The starting design is a 91-residue minibinder directed at a DUF6514 family protein from Gemmiger.

Target sequence, possibly a single domain of the protein: MKIVFLYRCIPYRISLPDAGVCLTYGLAALQRTDAGWQTLQLVPDVSVNRALVEELAIRCTVNQLEPCHMEDVIEDALAF

Starting binder sequence: MDYRRLVRRFRRRFVALYERLERGEDNDFVRDVYRRRFRRLLERARAAGNPPLASILGFAYRSLDFFPGLDRERRLAVLERLIERFERALQ

Co-folded model of the target and the binder:
Amino acid sequence: MKIVFLYRCIPYRISLPDAGVCLTYGLAALQRTDAGWQTLQLVPDVSVNRALVEELAIRCTVNQLEPCHMEDVIEDALAF
Amino acid sequence: MDYRRLVRRFRRRFVALYERLERGEDNDFVRDVYRRRFRRLLERARAAGNPPLASILGFAYRSLDFFPGLDRERRLAVLERLIERFERALQ
Repeated sequence: MKIVFLYRCIPYRISLPDAGVCLTYGLAALQRTDAGWQTLQLVPDVSVNRALVEELAIRCTVNQLEPCHMEDVIEDALAF
Repeated sequence: MDYRRLVRRFRRRFVALYERLERGEDNDFVRDVYRRRFRRLLERARAAGNPPLASILGFAYRSLDFFPGLDRERRLAVLERLIERFERALQ
């Protein structure tokens, strides 16, 4: 299978009014271009659980998920 | 959730699945994601007393549940019916 999309777990620092700066993890979809990998879509703050987001990124990459399904895949992963 | 927005959103997703399958890039991962999502959404629609929404989500769930036993041509036919059903719901 040709690799066109790459998904990455991206750390984010977010500011919360009563908790200060917290570390959370987002999911980025990158597309293969002549200039390399370019970010096509980014969902910040998917989960504070790094392992969950990293595993999701791997599964999305291995299955060559088209970014239009990204929201549905994320919501499914967060259901439990 | 707004019925028309949900129907419009999933119709687009079914078109994307159809196009991927046409390219020979069938993906059980995404199909299983949608099957689980439709089951949960169907349960919510029934609990909320929303029969039109429950009807179309049930159709979608059953349509995706048939995929494991179907060859490529039959999978394409199922997706076509699903797209048509969701399109009809927007009219």

All structures and binding effects described here, however plausible, are computed rather than measured.

The binder rests its first two helices against a largely helical, acidic face of the target. From helix 1, R13 and R23 form salt bridges with target D72 and E66, respectively, while R20 hydrogen-bonds to the target backbone. From helix 2, F29 lies against target R59, N63 and V73, and Y34 hydrogen-bonds to target H69 and D72. Farther along, binder R36, R37 and R40 meet an acidic patch formed by target D72, E75 and D76. This design is the first baseline, and a mutant replaces the baseline only when predicted binding improves.

## Mutant 1: R20→S + V30→D

Predicted binding after R20→S + V30→D is much weaker, and the mutant has no reliable placement on the target. In the baseline, R20 on helix 1 hydrogen-bonds to the backbone of target N63 and Q64, and V30 on helix 2 touches target H69. Serine probably lacks the reach, and aspartate puts a charge into a packed contact; either could account for the loss.

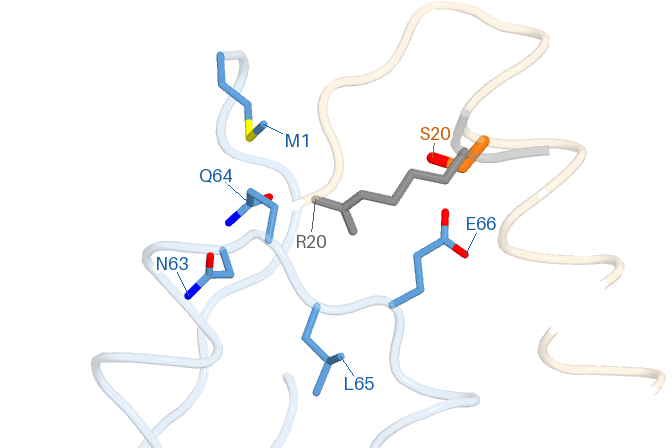
R20→S overlaid on the baseline pose near target N63, Q64 and E66, with the old side chain gray, the new one orange and target residues blue. In every panel, a dashed line is a polar contact in that particular model; the discussion ignores those that don't recur across predictions.

## Mutant 2: F29→Y

Against the baseline, the F29→Y mutant roughly ties on predicted affinity and is not kept. Tyrosine at this helix 2 position meets target R59, N63 and V73 just as phenylalanine does, so the added hydroxyl appears to contribute little.

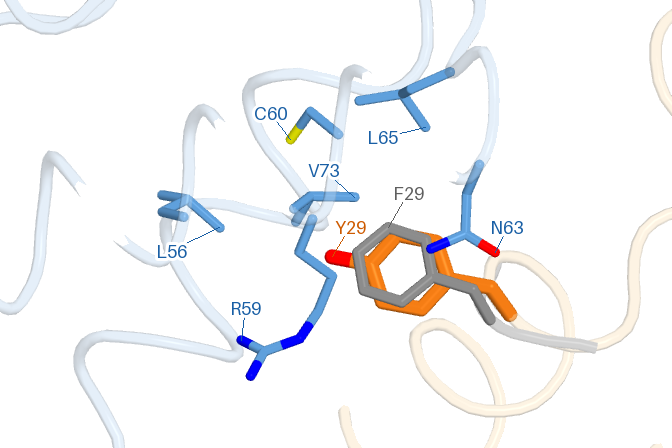
F29→Y beside target R59, N63 and V73.

## Mutant 3: F29→D

F29→D makes modelled binding deteriorate sharply, leaving no dependable bound arrangement. The mutation removes the ring that covers target R59, N63 and V73. A short carboxylate probably cannot fill that space and is costly to shield from water, even with a target arginine nearby.

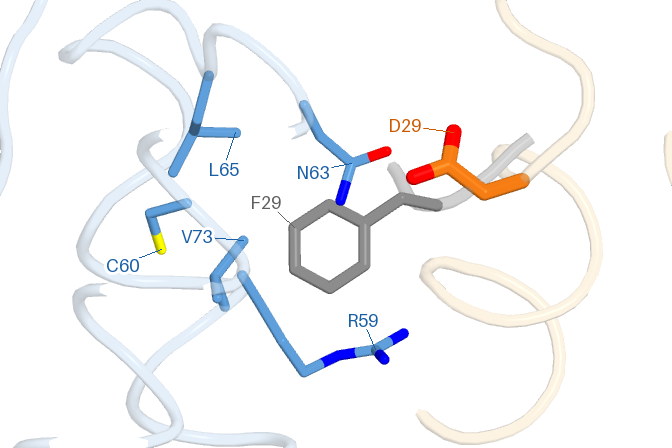
F29→D overlaid on the baseline pose, with target R59, N63 and V73.

## Mutant 4: F29→W

With F29→W, the binder is predicted to grip the target better. Tryptophan keeps the contacts with target R59, N63 and V73 and extends to L56 and C60, suggesting that the larger ring fills this site more completely. Elsewhere, binder N27 settles against target N63, and binder R40 gains a salt bridge to target E75. This mutant becomes the baseline.

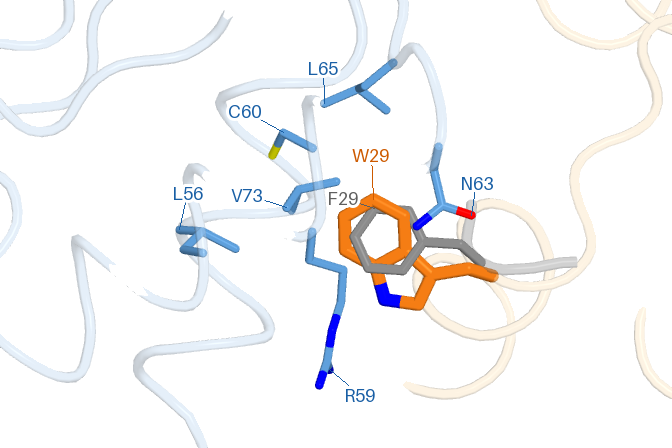
F29→W among target L56, R59, C60, N63 and V73.

## Mutant 5: L17→I + R37→N

In a word, the computed result of L17→I + R37→N is better. On helix 1, I17 only grazes target H69, where leucine sat more closely. On helix 2, N37 exchanges the arginine's salt bridges with target D72 and E75 for a hydrogen bond to the D72 backbone.

Other contacts shift as well. Target E75 pairs with binder R9 and releases binder R40, while target E66 loses both its packing with binder R20 and an unfavorable closeness to binder E25. The direct contacts do not explain the gain, though this rearrangement of charges may contribute. Both mutations enter the baseline.

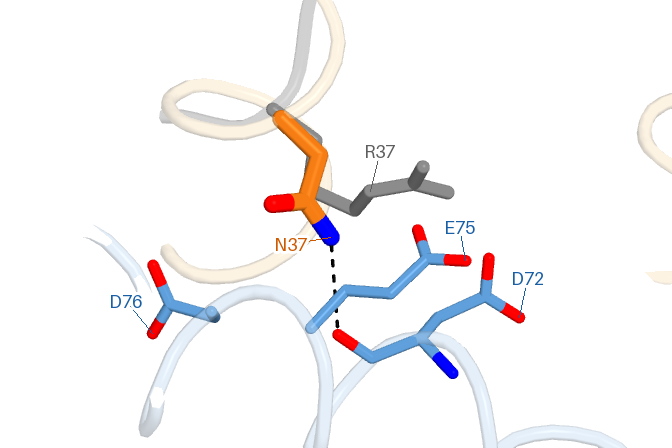
R37→N beside target D72, E75 and D76.

## Mutant 6: R9→E

The modelled grip of the R9→E mutant loosens greatly, and no trustworthy pose emerges. Baseline R9, on helix 1, forms salt bridges with target E71, D72 and E75. Reversing its charge likely turns attraction to this acidic cluster into repulsion.

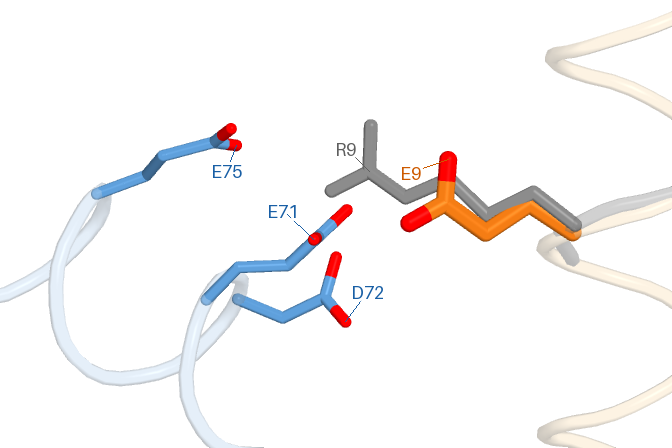
R9→E overlaid on the baseline pose, with target E71, D72 and E75.

## Mutant 7: W29→F + V33→F

Binding after W29→F + V33→F is predicted to be far weaker, with the binder's position left uncertain. In the baseline, W29 fills the site around target L56 and C60, and V33, a turn along helix 2, fits against target V73 and D76. Phenylalanine at binder position 29 supported a pose in the starting design, so crowding by F33 is a plausible factor, although that mutation is not tested alone.

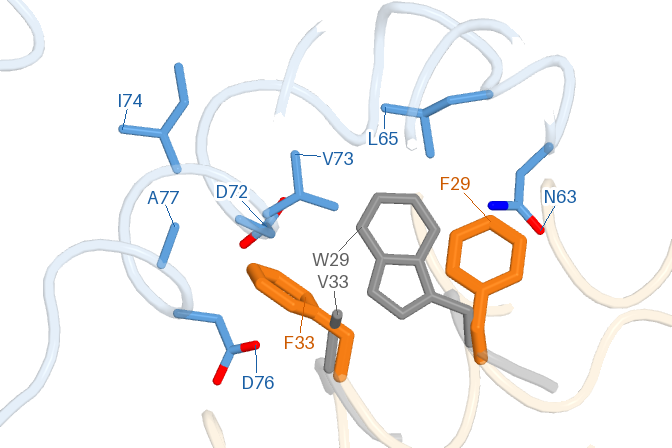
W29→F + V33→F overlaid on the baseline pose, with target N63, V73 and D76.

## Mutant 8: R9→H

Against the baseline, the R9→H mutant loses heavily on predicted affinity and cannot be placed with confidence. Histidine is shorter than arginine and mostly uncharged, so it probably cannot sustain the salt bridges to target E71, D72 and E75. Together with R9→E, this suggests that losing the long cationic side chain is damaging even without added repulsion.

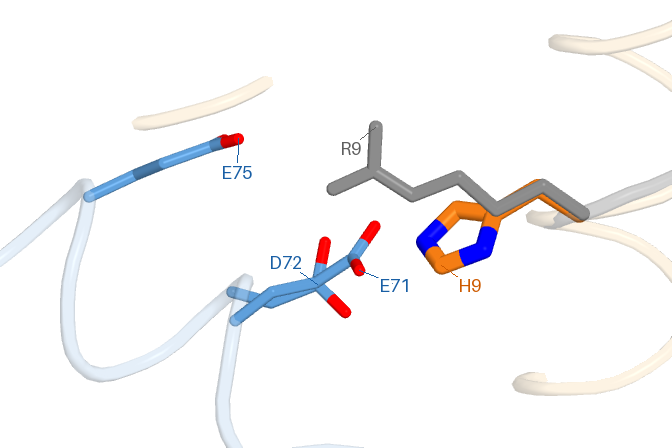
R9→H overlaid on the baseline pose, with target E71, D72 and E75.

## Mutant 9: R36→E

R36→E causes computed binding to fall steeply, with no convincing complex. Binder R36 on helix 2 forms a salt bridge with target D76. Glutamate would remove that pairing and presumably set one carboxylate against another.

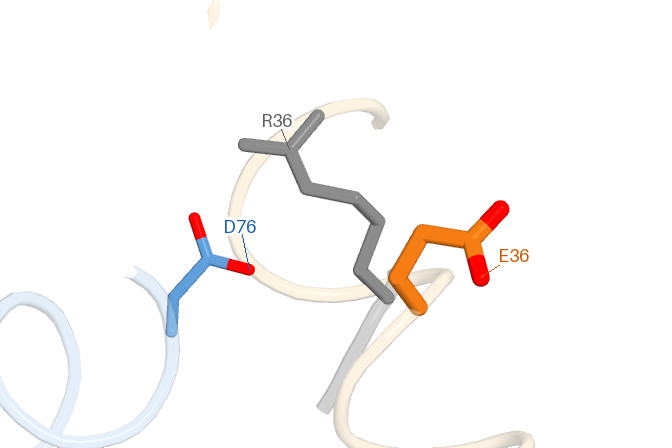
R36→E overlaid on the baseline pose, with target D76.

## Mutant 10: R13→K + A16→V

With R13→K + A16→V, the binder is expected to hold the target more firmly. Both positions lie on helix 1. K13 keeps the salt bridges to target E71 and D72 and leans on D72, but gives up the arginine's backbone hydrogen bond to C68 and its packing against C68 and H69.

V16 rests against target E66, C68 and H69, where alanine only brushed the last two. Valine may cover the surface that arginine vacates, but the two contributions cannot be separated. Binder V33 also gains contact with target D72, while binder R9 loses its bridges to target D72 and E75. The pair is carried into the baseline.

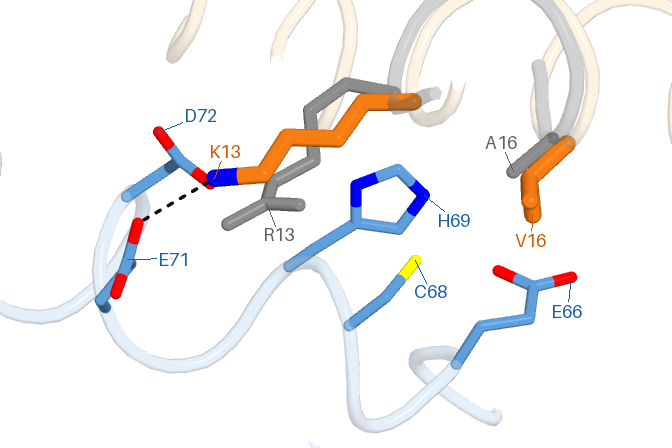
R13→K + A16→V beside target E66, C68, H69, E71 and D72.

## Mutant 11: Y34→K

The predicted outcome of Y34→K is, in short, much worse, and its bound geometry is uncertain. Y34 on helix 2 both packs against and hydrogen-bonds to target H69 and D72. Lysine offers a complementary charge, but its flexible chain apparently cannot replace a flat ring with a well-positioned hydroxyl.

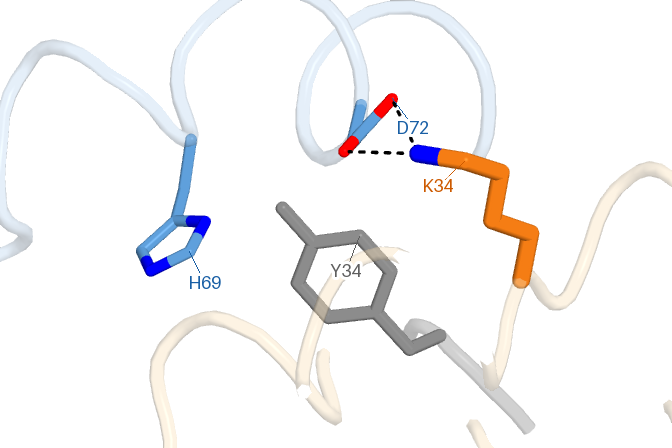
Y34→K beside target H69 and D72.

## Mutant 12: K13→H + N37→K

The computed grip of the K13→H + N37→K mutant neither tightens nor loosens appreciably. H13 loses the salt bridges to target E71 and D72, but hydrogen-bonds to the C68 backbone and contacts C68 and H69. K37 replaces a backbone hydrogen bond with salt bridges to target D72 and E75. Meanwhile, binder R9 switches from target E71 to D72, and binder N27 lets go of target N63. Gains and losses seem to cancel, and the baseline stands.

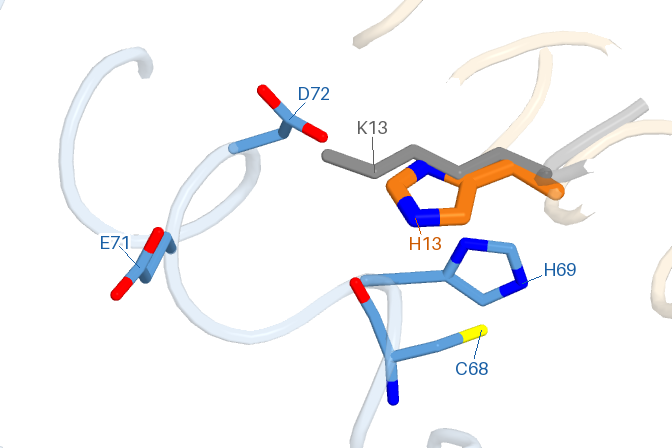
K13→H beside target C68, H69, E71 and D72.

## Mutant 13: V33→T + N37→S

Predicted binding after V33→T + N37→S is about the same, so neither mutation is kept. Threonine, similar in shape to valine, preserves the contacts with target D72, V73 and D76. S37 loses the hydrogen bond to the target D72 backbone and finds no lasting partner. Binder K13 trades its bridge to target E71 for a hydrogen bond to the C68 backbone, and binder N27 again leaves target N63. The hydrogen bond from N37 thus appears dispensable here.

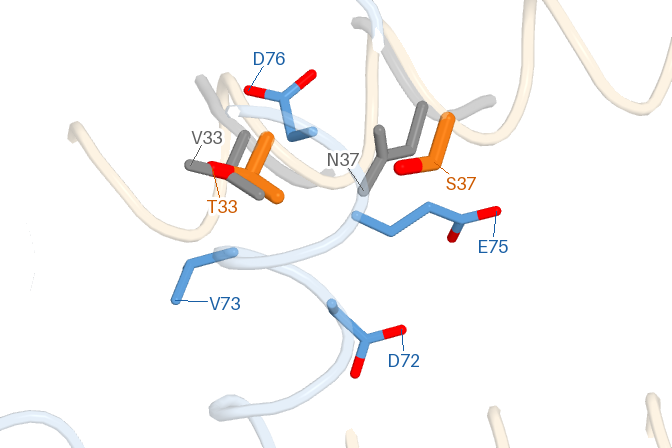
V33→T + N37→S beside target D72, V73, E75 and D76.

## Mutant 14: N27→K + Y34→R

The N27→K + Y34→R mutant falls far behind the baseline on modelled affinity and lacks a credible pose. Baseline N27, in the loop between the helices, touches target N63 and hydrogen-bonds to its backbone, while Y34 engages target H69 and D72. Given Y34→K, losing the tyrosine may be enough to explain the decline; the share due to N27→K is unknown.

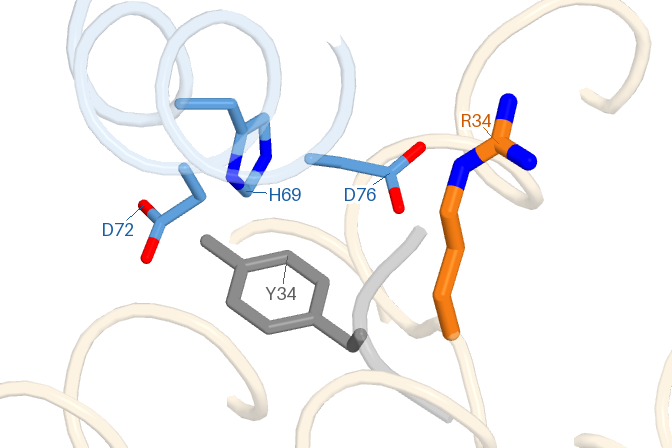
Y34→R overlaid on the baseline pose, with target H69, D72 and D76.

## Mutant 15: K13→E

K13→E makes predicted binding deteriorate severely, with no well-defined placement. Glutamate replaces the lysine that pairs with target E71 and D72. Arginine and lysine are both accommodated here, as is histidine alongside N37→K, so repulsion from the new negative charge is a likely cause.

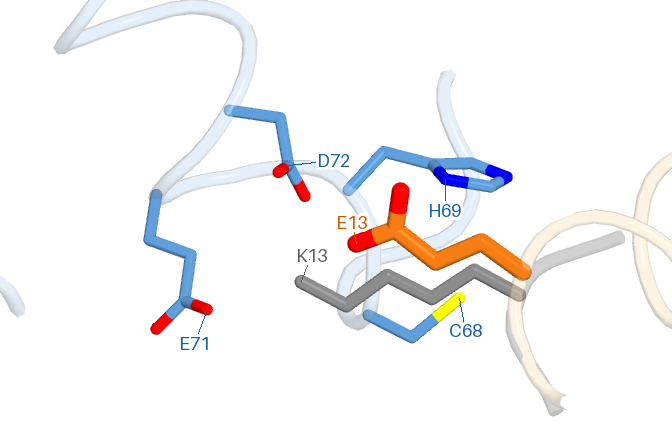
K13→E overlaid on the baseline pose, with target C68, H69, E71 and D72.

## Mutant 16: E25→P + N27→R

With E25→P + N27→R, the binder is predicted to grip the target far worse, and its pose is unresolved. In the baseline loop, E25 touches target M1 and N27 hydrogen-bonds to the target N63 backbone. Mutants 12 and 13 lose the N27 contacts at no clear net cost, so loop distortion by proline or a poor fit of arginine seems more likely, though neither is isolated.

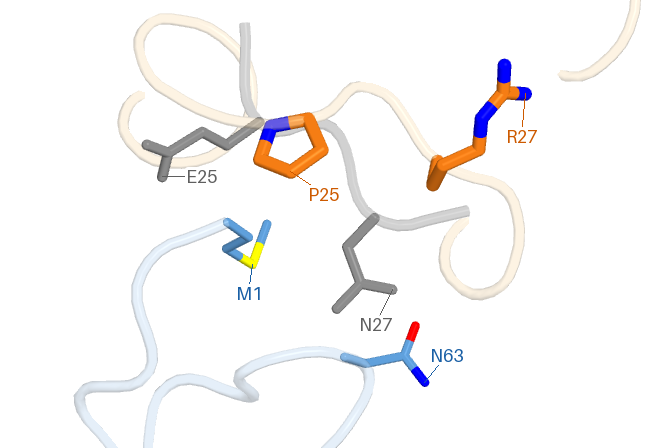
E25→P + N27→R overlaid on the baseline pose, with target M1 and N63.

## Final design and target preferences

The best design is mutant 10, which carries R13→K + A16→V + L17→I + F29→W + R37→N. It is predicted to bind far better than the starting design, with a confidently modelled interface.

Final binder sequence: MDYRRLVRRFRRKFVVIYERLERGEDNDWVRDVYRRNFRRLLERARAAGNPPLASILGFAYRSLDFFPGLDRERRLAVLERLIERFERALQ

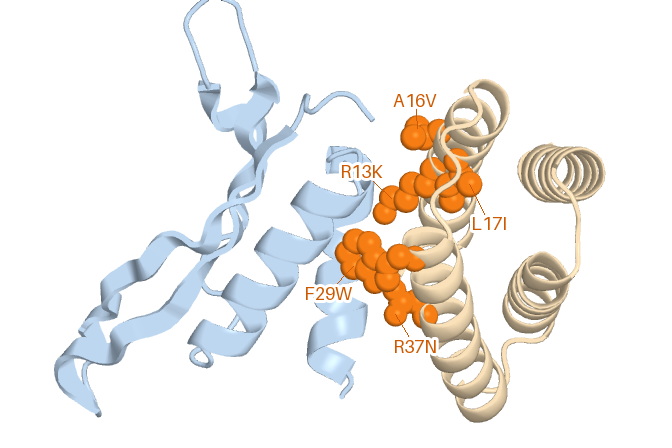
The final complex, with the target pale blue, the binder pale orange and side chains that differ from the start as orange spheres.

The predictions favor a binder with an aromatic center on helix 2. Position 29 does best with tryptophan, which reaches target L56 and C60, and position 34 favors tyrosine over a cationic chain against target H69 and D72. Compact side chains surround them: V16, I17 and V30 cover target H69, and valine or threonine fits at binder position 33. Position 37 is more permissive, accommodating several polar or basic residues in the combinations tested.

Around this center, the predictions favor positive charge facing the target's acidic residues, with arginine at binder positions 9 and 36 and lysine at 13 in the best design. They argue against acidic residues at binder positions 9, 13, 29 and 36, histidine at 9, and lysine at 34. On the less certain evidence of paired mutations, they also discourage a bulky ring at 33, shortening R20, an acid at 30, and proline or long cationic substitutions in the connecting loop.